The target is a bacterial DUF3786 domain-containing protein.

Target sequence: MMERIKVNLDVIEAMLYYWQATSEKEKVGEAYLNDIASMPAMKLIYDEEFNEESVRRALSAISNREMFSGENKKEGRFWNNNMWMLEDLGYTDMMVTPLKTLNLKSLIGKLKNVENSSQYEEIEVAFVPDHLEIYRIVDNKLIVNFFRVKPSLYDESISIGEKDIMEFIEEKIIELLSEKTS

Starting minibinder: MKKKLKAIDSHQDYLDELDLDDDGSFAFLMLIQDAAMLSGIKPKEASEILLEIFEKGEKDVEEELEAVLKAFGLEGIDEKKREQIRELLKKIR

All structures and binding outcomes here are computed predictions, not laboratory measurements.

What happens when the starting binder, which has no reliably modelled pose, receives p.Ser10Tyr in a loop and p.Lys70Glu in helix 4?

Prediction: Computed binding goes up, and this variant becomes the current lead. Tyr10 only grazes target Trp84, and Glu70 makes no lasting target contact. These contacts explain little, and neither substitution can be credited alone.

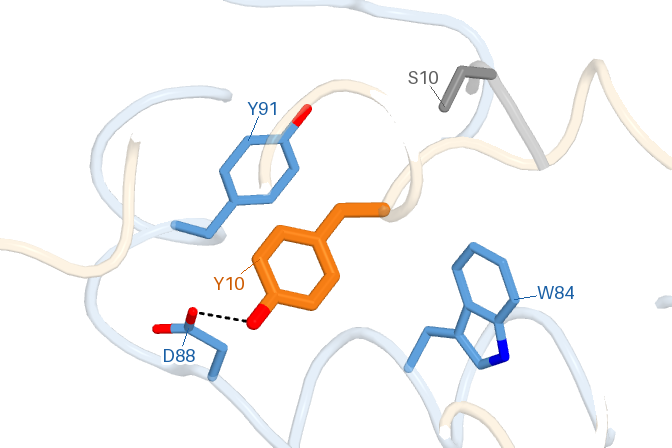
Binder p.Ser10Tyr with target Trp84, Asp88 and Tyr91, the old binder overlaid on the new pose (old side chain gray, new orange, target residues blue). Each close-up shows one of several predicted models, with close polar atoms joined by dashes; a bond that most other predictions lack is treated as absent in the text.

How does p.His11Asn fare, replacing a binder loop histidine that just brushes target Trp84 and Phe147?

Prediction: It is tolerated, and the current lead stays. Asn11 rests against target Lys150, while binder Met37 gains contact with target Glu66. With the histidine so loosely engaged in this pose, there is probably little to lose.

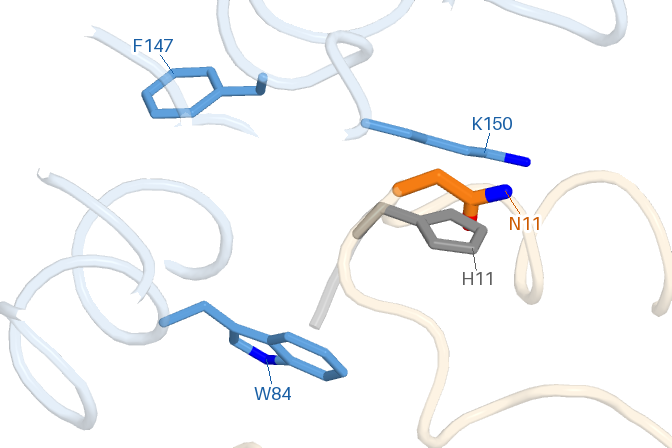
Binder p.His11Asn with target Trp84, Phe147 and Lys150.

Binder Tyr10 grazes target Trp84, and Leu15 in helix 1 lies against target Arg77. What follows from p.Tyr10Val with p.Leu15Trp?

Prediction: Computed binding holds level, so neither is kept. Val10 meets Trp84, and Trp15 still lies against Arg77. Binder His11 gains contact with target Arg148, but binder Asp16 loses its salt bridge to Arg77, so gains and losses may cancel.

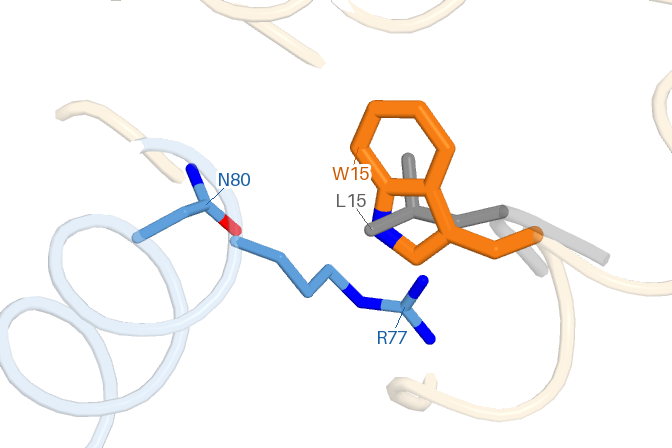
Binder p.Leu15Trp with target Arg77 and Asn80.

What does p.Lys44Arg do in binder helix 3, where the lysine leans on target Trp84?

Prediction: The substitution is advantageous and joins the current lead. Arg44 keeps the Trp84 contact and adds a salt bridge and a backbone hydrogen bond to target Glu87. Arginine's broad, positively charged tip pairs well with carboxylates, which may help in this pose.

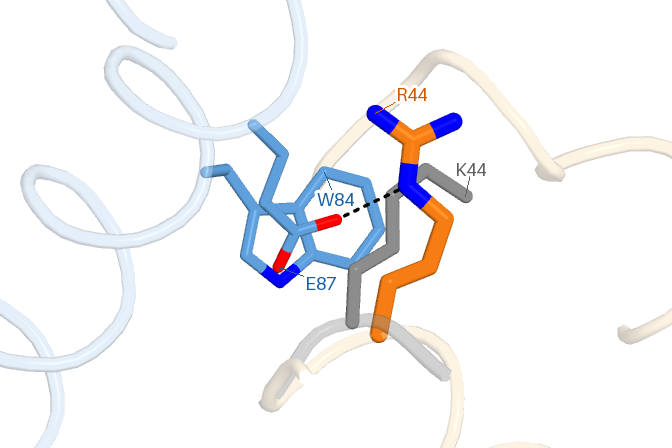
Binder p.Lys44Arg with target Trp84 and Glu87.

Next door in helix 3, binder Pro43 sits against target Trp79 and Met83. What comes of p.Pro43Ala?

Prediction: Computed binding goes up sharply, and Ala43 is carried forward. It stays against Met83, leaves Trp79 and hydrogen-bonds through its backbone to target Glu87. Alanine has the backbone NH that proline lacks, a plausible advantage beside an acidic side chain.

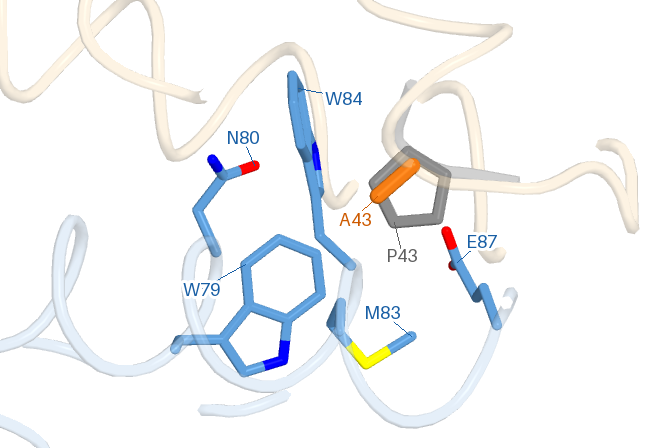
Binder p.Pro43Ala with target Trp79, Asn80, Met83, Trp84 and Glu87.

Asp16 in binder helix 1 forms salt bridges with target Arg77 and Arg148. What is the effect of p.Asp16Ile?

Prediction: This variant is severely damaging and is set aside. The binder adopts a different pose, with Ile16 simply resting against Arg148. A hydrocarbon side chain cannot balance the arginines' positive charge, which likely explains the loss.

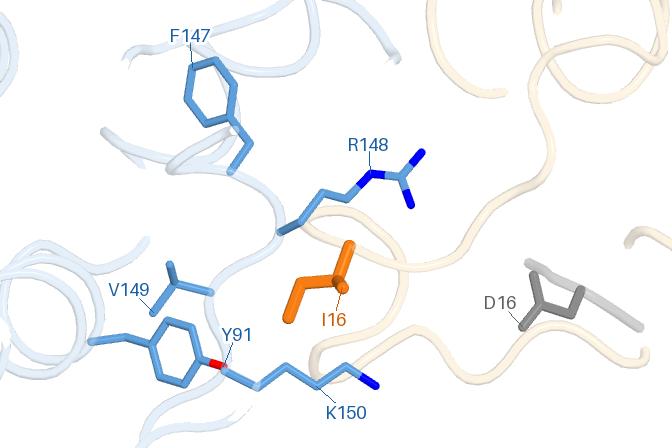
Binder p.Asp16Ile with target Tyr91, Phe147, Arg148 and Lys150, the old binder overlaid on the new pose.

And p.Gln12Pro, where the binder's helix 1 glutamine touches target Asn81 and Trp84 and makes a backbone hydrogen bond to target Arg77?

Prediction: Computed binding is about the same, and the current lead stands. Pro12 retains only the Trp84 contact. Binder Ile8 also reaches Trp84, while binder Ser25 leaves target Lys73. Proline often fits near the start of a helix, and the added packing may offset the lost bond.

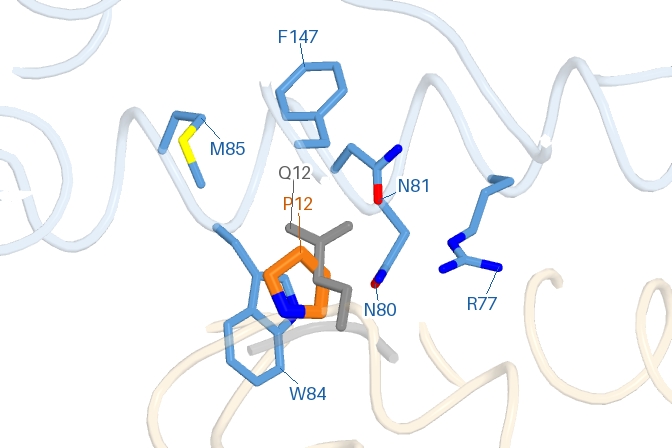
Binder p.Gln12Pro with target Arg77, Asn81 and Trp84.

Gln33 in binder helix 2 nestles against target Met67, Phe68 and Trp79, hydrogen-bonding to the Phe68 backbone. How does p.Gln33Pro turn out?

Prediction: Computed binding goes down steeply, so Gln33 stays. Pro33 touches only Trp79, and the pose shifts. Despite new contacts elsewhere, the salt bridges from binder Asp13 to target Arg148 and from binder Asp16 to target Arg77 break. Losing glutamine's reach and hydrogen bond probably matters, and proline may also distort the helix.

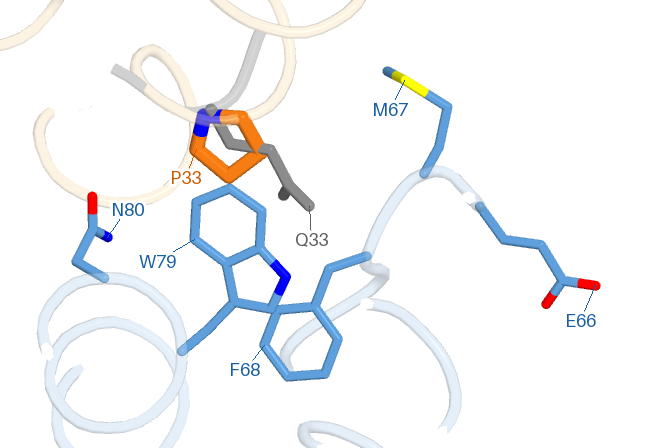
Binder p.Gln33Pro with target Met67, Phe68 and Trp79.

Binder His11 now hydrogen-bonds to the target backbone at Phe147 and Val149 and touches Arg148 and Lys150. Binder loop residue Lys42 lies against target Glu87 and bonds to its backbone. What if p.His11Pro and p.Lys42Ser come together?

Prediction: The pair is strongly damaging and is dropped. Pro11 touches target Trp84 and Ser42 still meets Glu87, but those hydrogen bonds vanish, as does binder Asp13's salt bridge to Arg148. The lost polar contacts are a likely cause, though the blame cannot be divided between the substitutions.

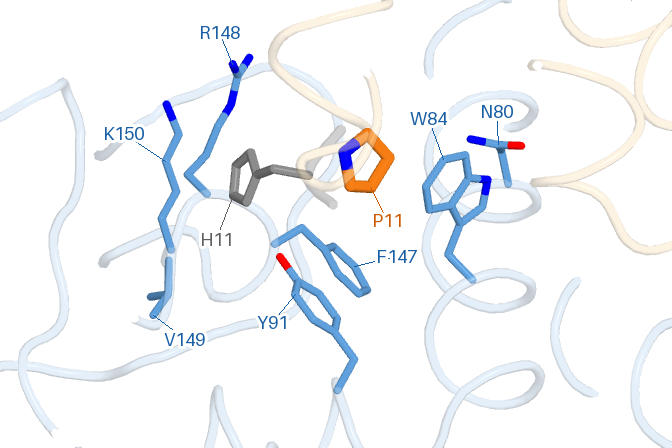
Binder p.His11Pro with target Trp84, Phe147, Arg148, Val149 and Lys150.

What does p.Tyr10Arg change, given that the binder's loop tyrosine only skims target Trp84?

Prediction: Computed binding is essentially unchanged, and Tyr10 remains. Arg10 touches Trp84 just as lightly. Such a marginal position seems able to accept quite different side chains.

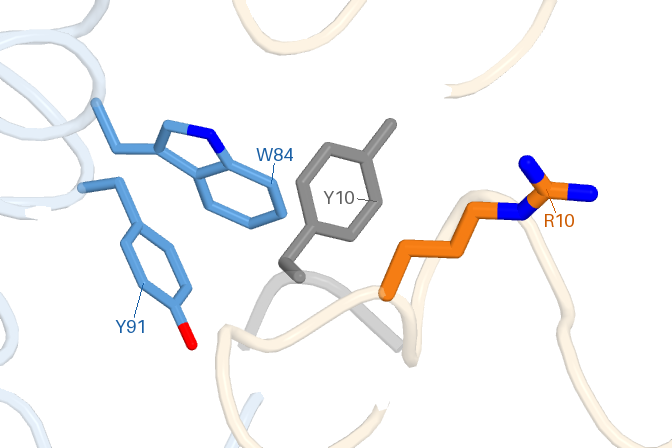
Binder p.Tyr10Arg with target Trp84 and Tyr91.

Binder Gln33 contacts target Met67, Phe68 and Trp79, while binder Ala43 touches target Met83 and bonds to Glu87. How do p.Gln33Val and p.Ala43Arg fare together?

Prediction: Computed binding goes down heavily, and both are discarded. Val33 touches Trp79 and Met83 but lacks the hydrogen bond to Phe68. Arg43 keeps alanine's contacts, adding target Trp84 and a salt bridge to Glu87. The pose shifts, and binder Asp13 loses its bridge to target Arg148. Either glutamine's removal or arginine's bulk could be responsible.

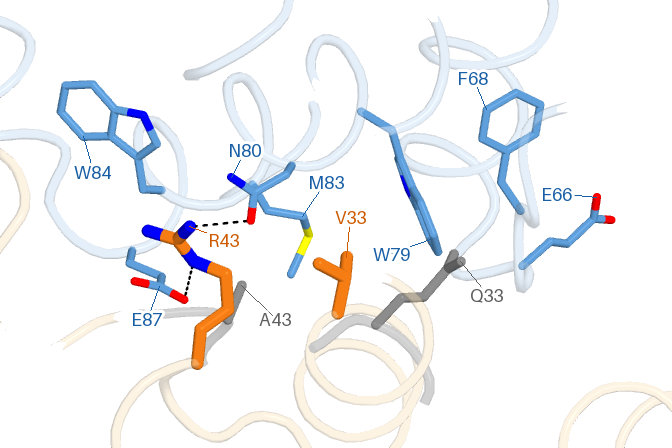
Binder p.Gln33Val and p.Ala43Arg with target Phe68, Trp79, Met83, Trp84 and Glu87.

Ile32 in binder helix 2 hardly reaches target Trp79 and Asn80. What about p.Ile32Leu?

Prediction: The swap is damaging, so isoleucine is retained. Leu32 settles against Asn80, and the contacts offer no clear reason for the decline.

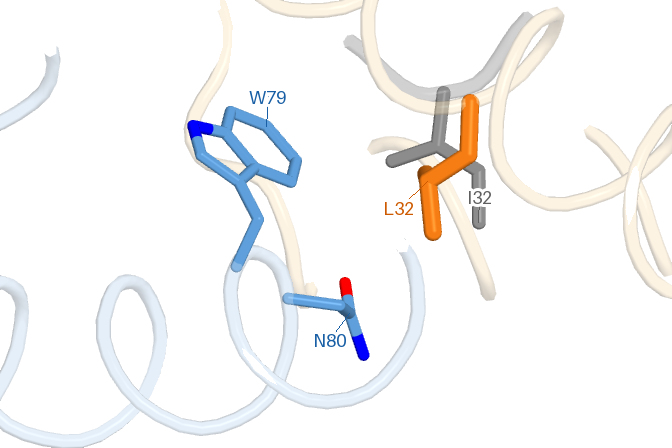
Binder p.Ile32Leu with target Trp79 and Asn80.

What results from p.Asp9Gln, at a binder loop position with no consistent target contact?

Prediction: It is tolerated but not adopted. Gln9 finds no steady partner either, which suggests that the charge here contributes little.

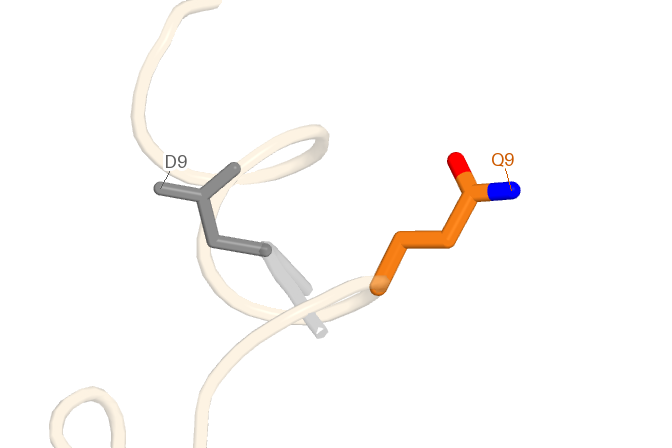
Binder p.Asp9Gln, the old binder overlaid on the new pose, with no target residue near enough to draw.

In the current lead, His11 engages the target loop from Phe147 to Lys150, and Arg44 now touches only target Trp84. What do p.His11Ile and p.Arg44Lys do together?

Prediction: Computed binding goes down, and neither is kept. Binder Ile11, Ile8 and Lys44 all contact Trp84, and the Lys44 backbone bonds to target Glu87. Isoleucine's side chain cannot replace histidine's hydrogen bonds, but lysine also did less well than arginine earlier, so both may contribute.

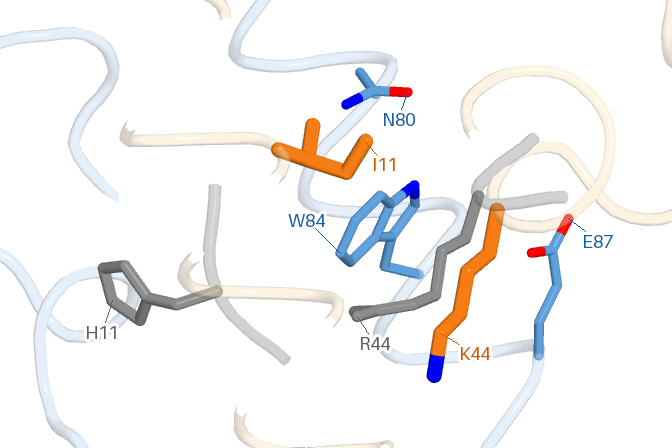
Binder p.His11Ile and p.Arg44Lys with target Asn80, Trp84 and Glu87, the old binder overlaid on the new pose.

How does p.Arg44Tyr fare, placing an aromatic ring where the binder's arginine meets target Trp84?

Prediction: It is damaging, and Arg44 stays. Tyr44 keeps the Trp84 contact and adds a backbone hydrogen bond to target Glu87, so the contacts do not explain the drop. Arginine may suit the surroundings of Glu87 even without a steady salt bridge.

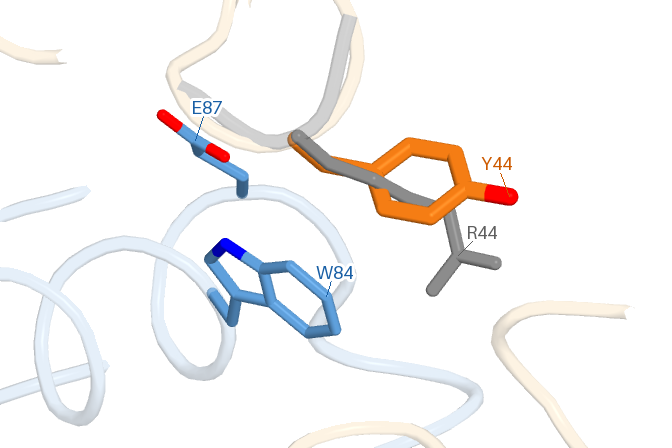
Binder p.Arg44Tyr with target Trp84 and Glu87.

Which design comes out best overall?

It is the variant carrying p.Ser10Tyr, p.Pro43Ala, p.Lys44Arg and p.Lys70Glu. Its predicted binding is far better than that of the starting binder, and its interface is modelled with confidence.

Final sequence: MKKKLKAIDYHQDYLDELDLDDDGSFAFLMLIQDAAMLSGIKAREASEILLEIFEKGEKDVEEELEAVLEAFGLEGIDEKKREQIRELLKKIR

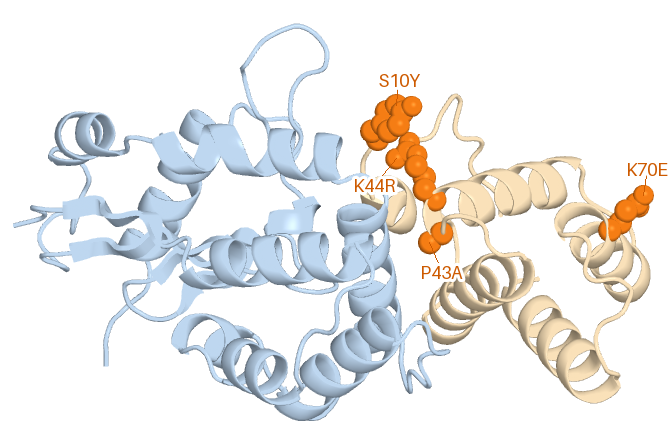
The final complex, with the target pale blue, the binder pale orange and side chains that differ from the start as orange spheres.

What does this target want from a binder?

The predictions favor acidic side chains facing the target's basic ones: binder Asp13 with target Arg148 and Lys150, Asp16 with target Arg77 and Arg148, and Asp22 with target Lys73. They also favor side chains that hydrogen-bond to the target backbone, as binder His11, Gln33 and Lys42 do, although only Gln33 is varied alone while making such a bond. Near target Met83, Trp84 and Glu87, the preferred arrangement is a small residue with a free backbone NH at binder position 43, followed by arginine. Binder Tyr14, Leu15, Phe26, Leu29 and Met37 supply aromatic and aliphatic packing.

Binder positions 9, 10 and 12 appear more forgiving. The predictions disfavor proline at 33 or 43, isoleucine in place of Asp16, leucine at 32 and tyrosine at 44. They also caution against disturbing the polar contacts around binder His11 and Gln33, even when new packing appears in exchange.